# Substitutions in a minibinder against a Pseudomonas AsnC family protein

The starting design is a 92-residue minibinder with four helices, modelled against an AsnC family protein from Pseudomonas. Every structure and outcome here comes from computation, and none reflects a measured affinity.

Target sequence: MPKYSKIEPYDWLLGQCYDRIVAYLAGTTTNAVQIRRANKGIPPFSDDKAISKPYDLLLGTMSDVALAKIFCVTAYEIGRRRRLLQVDIYEPRQGLKLEDFDHLLPTTSNAEIARRAGCSRQAVAQRRKRLNCAKPVLP

Starting design: SKEKFRSEAEAIFIAAKIIKRLGGKGANPDNPLVRLLFADGENSWDLVFEYVFENLSNLHKLSDEEKKKLRAKARKIADKIVKEDKKERAKQ

Backbone model:
């Protein structure tokens, strides 16, 4: 009997969006999510955390300048909002790492993983060797 | 000109496509949108859509009927951008 619920893979979303969204993702009920969230001492996602600026979801995912161009506002406005919400500035080296792509090793080429992870194909090959994971058979 | 960023949903999905194209490089790894974009499974864009829609500005002020209309409009935008993403990736 597993110790975890269907919700466990989505625990990182508890309190970060409405419980019904987590329930949809996990394939369970809103009530089950509410109970699990409450048991972990996590307050519910409040209506006042609904997006108050169009770009709020994207703060820290790209530079303030890039967001400013997409949303037709100034980089100063983006930066001010980002700092208000205490979100770290975009850092080119802080994104997803090679180990975040381990689940793709059985089915995805070194070249594709390297492109996505922002590293060399050699680094992917070394990671594959370290995990003893064979290269995929390409169709 | 400014016409290419007329709606909140369109701007967000354009940004999401850019993040996905870059493999998440430089993005905050704790950002929920980023995590959903790179979640396992064939339905990652559907997960992204649900997250984005539920987080649109002023959504809570809309009636159920207004939400239904906005959802349909946002879905068309998302589908267009996903189609463009698939087309661009097919050229790689």
């Amino acid at each position: 009997m597993p110790k975890y619920s269907k919700i466990e893979p989505y625990d990182w979303l508890l309190g970060q969006c409405y419980d019904r969204i987590v329930a949809y993702l996990a394939g369970t009920t809103t009530n089950a999510v509410q109970i699990r969230r409450a048991n972990k001492g996590i307050p519910p996602f409040s209506d006042d955390k609904a997006i108050s600026k169009p770009y709020d979801l994207l703060l820290g995912t790209m530079s303030d300048v890039a967001l400013a161009k997409i949303f037709c506002v100034t980089a100063y406005e983006i930066g001010r909002r980002r700092r208000l919400l205490q979100v770290d500035i975009y850092e080119p080296r802080q994104g997803l790492k090679l180990e975040d792509f381990d689940h793709l090793l059985p089915t995805t080429s070194n070249a594709e993983i390297a492109r996505r992870a922002g590293c060399s194909r050699q680094a992917v090959a070394q990671r594959r060797k370290r995990l003893n994971c064979a290269k995929p058979v390409l169709p | 000109s400014k016409e290419k960023f007329r709606s909140e949903a369109e701007a967000i999905f354009i940004a999401a496509k850019i993040i996905k194209r870059l493999g998440g490089k430089g993005a905050n790894p704790d950002n929920p949108l980023v995590r959903l974009l790179f979640a396992d499974g064939e339905n990652s864009w559907d997960l992204v859509f649900e997250y984005v829609f539920e987080n649109l500005s002023n959504l809570h002020k809309l009636s159920d009927e207004e939400k239904k209309k906005l959802r349909a409009k946002a879905r068309k935008i998302a589908d267009k951008i996903v189609k463009e993403d698939k087309k661009e990736r097919a050229k790689q």

The binder's first helix lies along a hydrophobic patch. Its E8 meets target P54, while its A11, I12 and A15 cover target L58 and F71, and its I18 and I19 rest by target T61 and M62. The following loop makes hydrogen bonds from binder K25, N28 and N31 to target Y90, G60 and L57, respectively.

In the second helix, binder L33 and V34 touch target L58 and T61, binder F38 reaches target L96 and R116, and binder D40 hydrogen-bonds to target H103. The third helix sets Y51 and N55 against target L57. In the fourth, R89 forms a salt bridge with target E112 but also lies near the positive charge of target R115.

## Trial 1: A15L

With A15L in the first helix, the modelled interface deteriorates. The alanine sits against target L58, whereas the leucine variant cannot be placed reliably on the target. A larger hydrophobic group can bury more surface only if there is room, and here a methyl group may already fill the space.

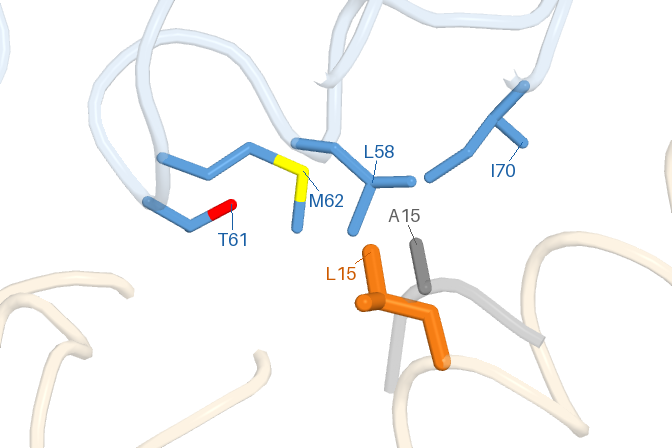
A15L near target L58, T61, M62 and I70, with the old side chain in gray, the new one in orange and target residues in blue. In every panel, a dashed line is a polar contact in that particular model; the discussion ignores those that don't recur across predictions.

## Trial 2: L36S

L36S, in the second helix, is predicted to be damaging. The leucine has no consistent target contact in the starting design, yet with serine the binding arrangement becomes uncertain. No direct contact explains this, though a small polar residue could weaken the helix or its packing.

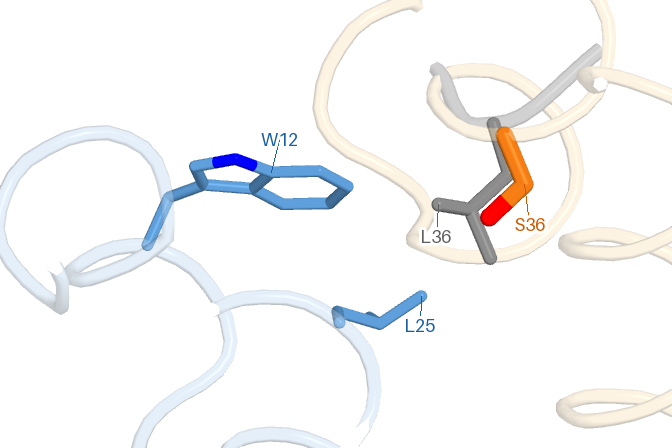
L36S laid onto the earlier design's pose, with target W12 and L25.

## Trial 3: K2R

K2R is predicted to be tolerated, with no real gain, and is not kept. Both side chains carry a positive charge at the start of the first helix, and neither steadily engages the target. Elsewhere, the backbone hydrogen bond between binder N28 and target G60 disappears at no apparent cost.

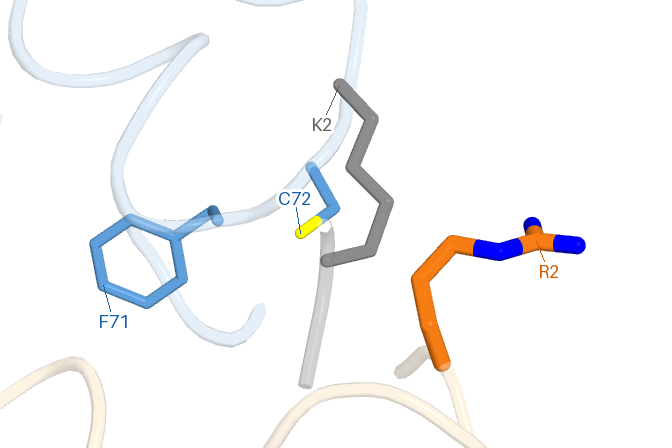
K2R with target F71 and C72, the old binder laid onto the new pose.

## Trial 4: K25F

The loop substitution K25F leaves predicted binding about the same. The backbone hydrogen bond to target Y90 survives, and the new ring nestles against target P92, L96 and R116. The binder also shifts, so its F38 leaves target R116 and its R89 moves away from target R115. These changes may offset one another, and the lysine stays.

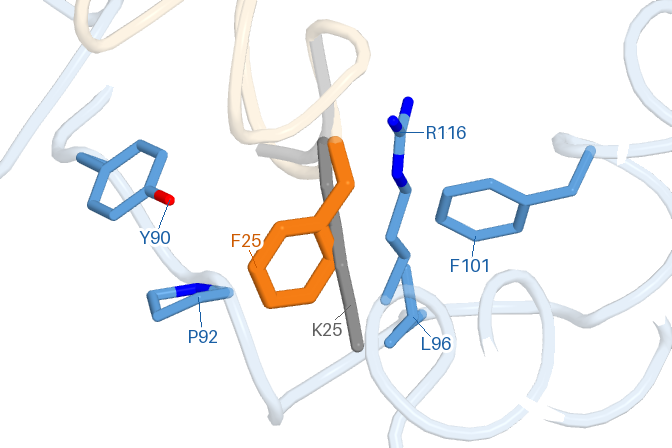
K25F with target Y90, P92, L96, F101 and R116, the old binder laid onto the new pose.

## Trial 5: I12M

I12M is expected to reduce affinity. This first-helix isoleucine touches both L58 and F71 on the target, and the methionine variant has no dependable placement. Methionine is also hydrophobic, so the patch may prefer a compact, branched shape to a longer, flexible one.

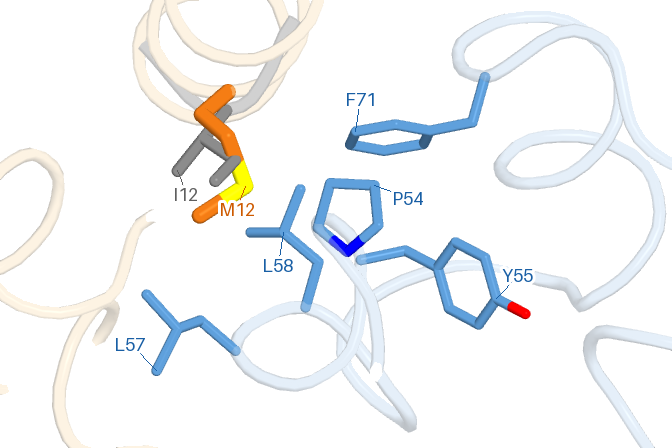
I12M beside target P54, Y55, L57, L58 and F71.

## Trial 6: V34M

In the second helix, V34M is computed to be unfavorable. The valine leans on target T61, and with methionine it is unclear how the binder sits. Binder I19, A27 and N31 gather around that same threonine, so a longer side chain plausibly crowds them.

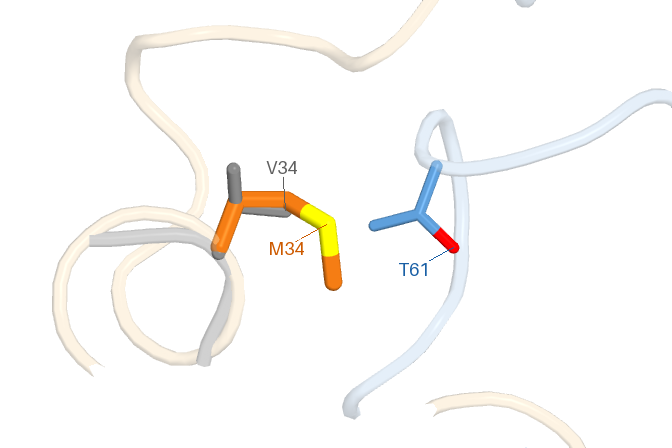
V34M overlaid on the earlier design's pose, next to target T61.

## Trial 7: E50Y

The E50Y variant is predicted to bind more weakly. The third-helix glutamate makes no lasting contact with the target, and tyrosine yields no trustworthy complex, so the contacts leave the cause open. Losing a charged, helix-friendly residue may affect the binder itself.

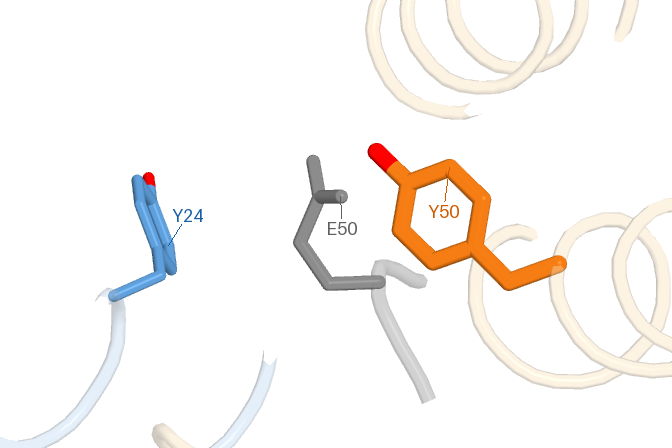
E50Y placed on the earlier design's pose, with target Y24.

## Trial 8: N28L

The modelled interface deteriorates with the loop substitution N28L. The asparagine shares a backbone hydrogen bond with target G60, while the leucine variant finds no clear position. K2R loses that bond without penalty, so the likelier problem is the loop's shape: asparagine suits turns that leucine adopts less easily.

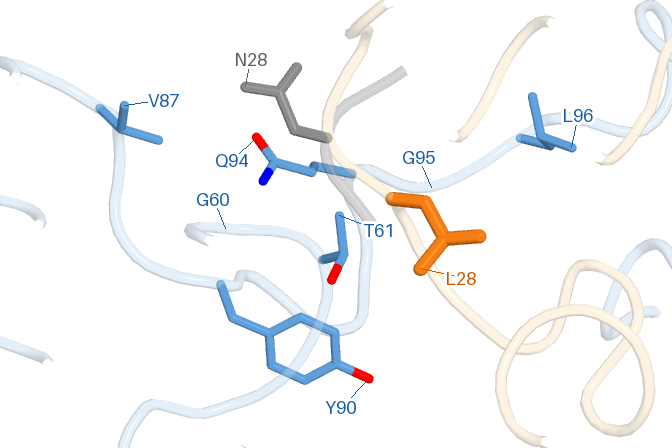
N28L on the earlier design's pose, among target residues including G60, T61, Y90 and L96.

## Trial 9: A27S

A27S, in the same loop, is expected to lower affinity. The alanine's contact is with target T61, and adding just a hydroxyl leaves the docking uncertain. A polar group may be costly in a snug spot without a hydrogen-bond partner. The starting design remains the best design so far.

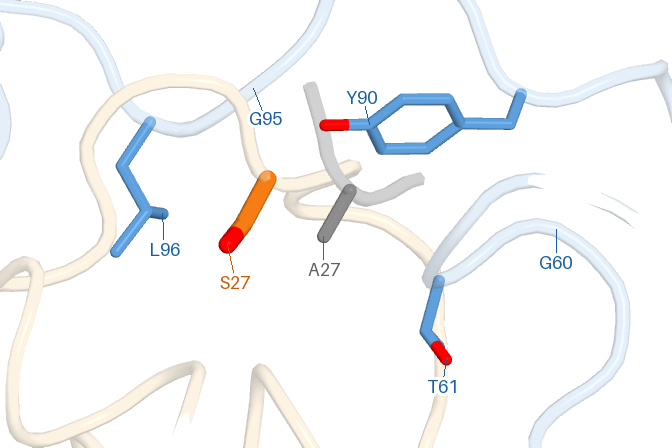
A27S superimposed on the earlier design's pose, with target G60, T61, Y90, G95 and L96.

## Trial 10: L59E

With L59E in the third helix, the modelled interface improves greatly, and this becomes the best design so far. The leucine has no regular partner on the target, but the glutamate settles against target I51 and S52. The binder shifts, bringing its I12 and L56 against target P54 and its P32 against target L13.

Binder F38 parts from target R116, and binder R89 leaves the like charge of target R115. Both also happen with K25F, so they are unlikely to explain the gain alone. No salt bridge appears for the glutamate. It may simply suit the edge of this target loop better, allowing a closer fit across the interface.

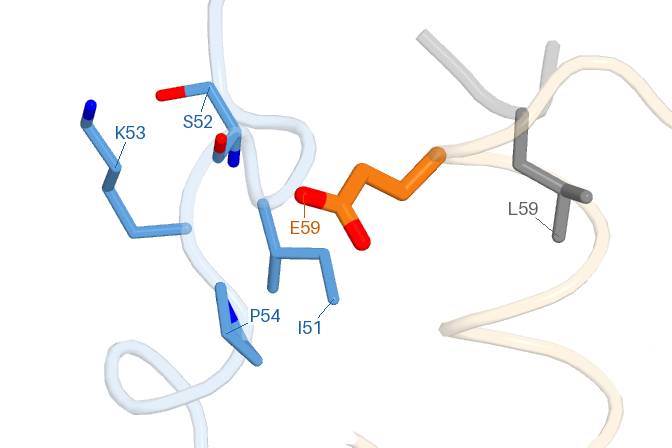
L59E alongside target I51, S52, K53 and P54.

## Trial 11: V52L

Added to the L59E design, V52L is predicted to be severely damaging. The third-helix valine only grazes target L57, and the leucine variant has no convincing fit. A light contact need not mean spare room: the extra bulk may disturb neighboring binder Y51 and N55, which also meet that target leucine.

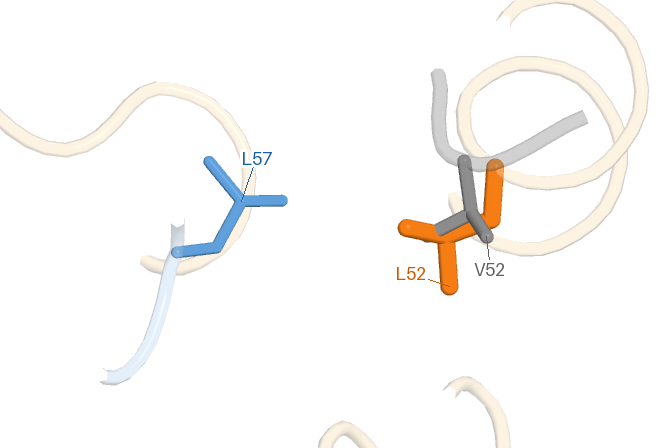
V52L next to target L57.

## Trial 12: G26M

G26M is computed to be strongly unfavorable. This loop glycine brushes target G60, Y90 and E91, and with methionine the complex is poorly defined. Glycine permits unusual backbone angles and close approaches, and a long side chain could interfere with either.

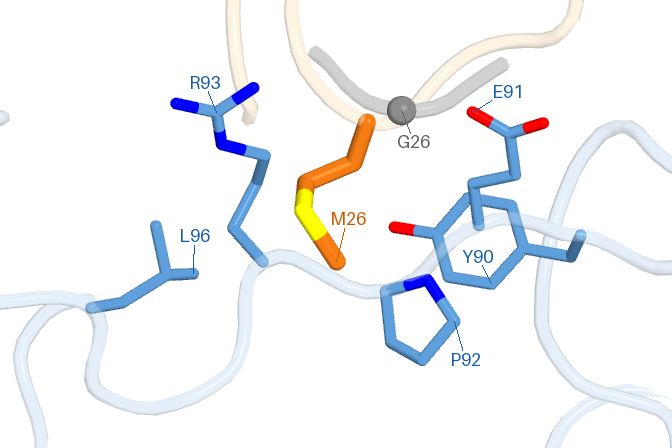
G26M laid onto the earlier design's pose, with target Y90, E91, P92, R93 and L96.

## Trial 13: L22V

Predicted binding is essentially unchanged by L22V. Neither side chain at this first-helix position keeps contact with the target, and the binder seems to accommodate the smaller hydrophobic group. The substitution is not carried forward.

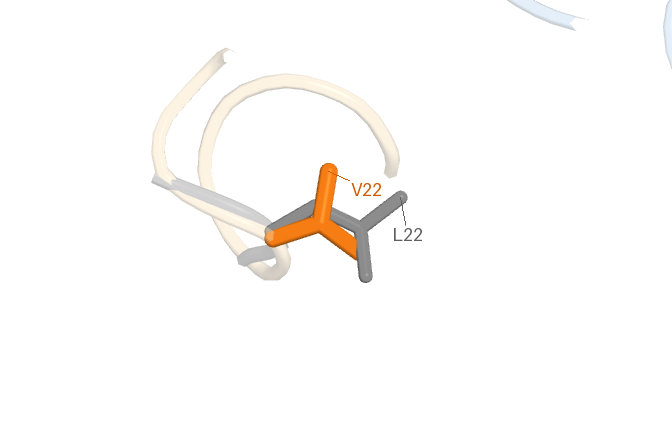
L22V with the old binder laid onto the new pose and no target residue close enough to draw.

## Trial 14: R21E

R21E, one position earlier, is expected to reduce affinity sharply. The arginine has no persistent target contact, but the glutamate variant cannot be docked with confidence. The contacts do not account for this. Reversing the charge might upset interactions within the binder or its longer-range electrostatics.

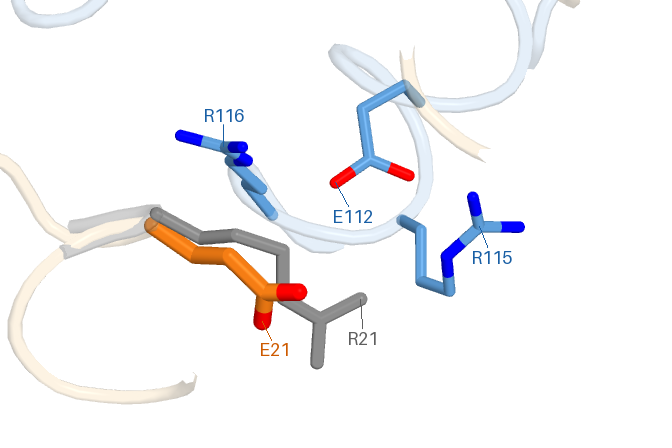
R21E on the earlier design's pose, with target E112, R115 and R116.

## Trial 15: E88Q

The E88Q variant is predicted to bind far more weakly. Neither residue at this fourth-helix position holds a target contact, and binder P29 even gains one with target R115. The contacts therefore offer no explanation. Since glutamine is close to glutamate in shape, the missing negative charge is a possible cause.

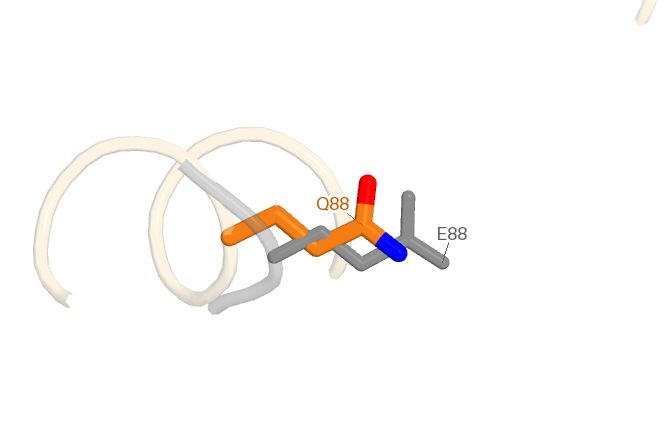
E88Q with the old binder overlaid on the new pose and no target residue near enough to show.

## Trial 16: Y51T

The modelled interface deteriorates markedly with Y51T. From the third helix, the tyrosine spans target I21 and L57, whereas the threonine variant lacks a reliable binding arrangement. Threonine is probably too short to cover those hydrophobic side chains, and it is also less suited to a helix.

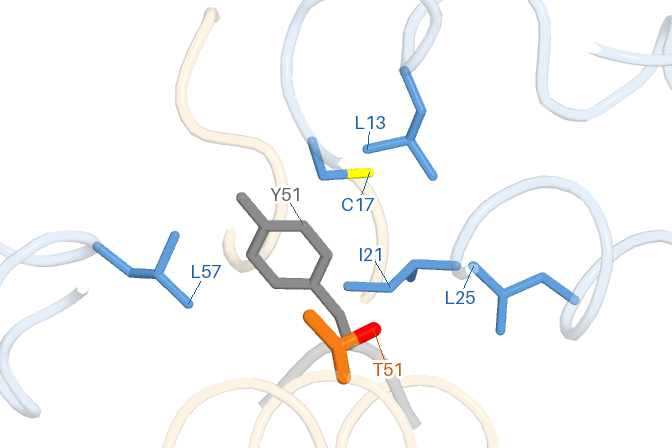
Y51T among target L13, C17, I21, L25 and L57.

## Trial 17: I14F

I14F is expected to enhance affinity, and it joins L59E in the best design so far. The first-helix isoleucine only just reaches target I70, while phenylalanine lies properly against it. The ring's longer reach and broad face probably extend the hydrophobic contact that this helix already makes with neighboring target F71.

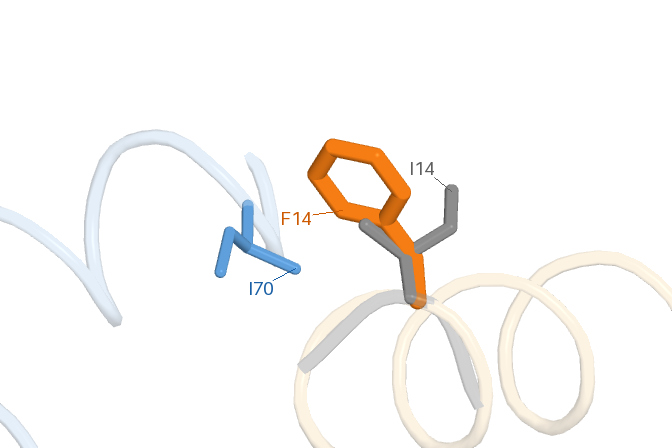
I14F beside target I70, the old binder laid onto the new pose.

## Trial 18: R35Q

R35Q, in the second helix, is predicted to be highly damaging and is not kept. The arginine rests against target W12 and near the like charge of target R115. Glutamine would remove that possible repulsion, yet the variant has no well-defined position on the target. Arginine's long chain and flat, charged tip suit an aromatic ring, and that contact may outweigh the repulsion.

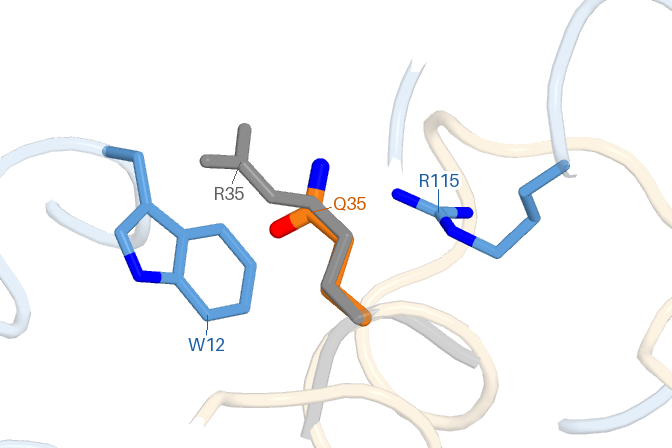
R35Q placed on the earlier design's pose, with target W12 and R115.

## The final design: L59E and I14F

The best design overall carries L59E and I14F. Its interface is modelled with confidence, and it is predicted to bind much more tightly than the starting design.

Final design: SKEKFRSEAEAIFFAAKIIKRLGGKGANPDNPLVRLLFADGENSWDLVFEYVFENLSNEHKLSDEEKKKLRAKARKIADKIVKEDKKERAKQ

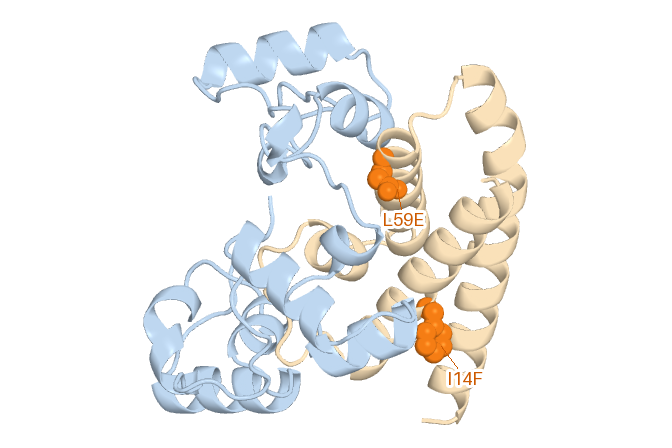
The whole final complex, with the target in pale blue, the binder in pale orange and the side chains from I14F and L59E as orange spheres.

## What this target wants from a binder

The predictions favor a closely fitted hydrophobic helix across target P54, L58, M62, I70 and F71. On the binder, that means a branched isoleucine at 12, a small alanine at 15 and a phenylalanine at 14 to reach target I70. Longer side chains are no general remedy, as I12M, A15L, V34M and V52L are all computed to be unfavorable.

On the binder's third helix, the predictions favor an aromatic residue at 51 over target I21 and L57, and glutamate over leucine at 59, beside target I51 and S52. In the final model, the second helix sets P32, R35 and L36 around target W12, and shortening the arginine to glutamine is disfavored. The binder loop near target G60, T61 and Y90 does best keeping G26, A27 and N28, small or turn-friendly residues in a region held largely by backbone hydrogen bonds.

The predictions also argue against treating positions without target contacts as free to change. The conservative binder substitutions K2R and L22V are predicted to be tolerated, but reversing the charge of binder R21, neutralizing binder E88 or putting tyrosine in place of binder E50 is best avoided.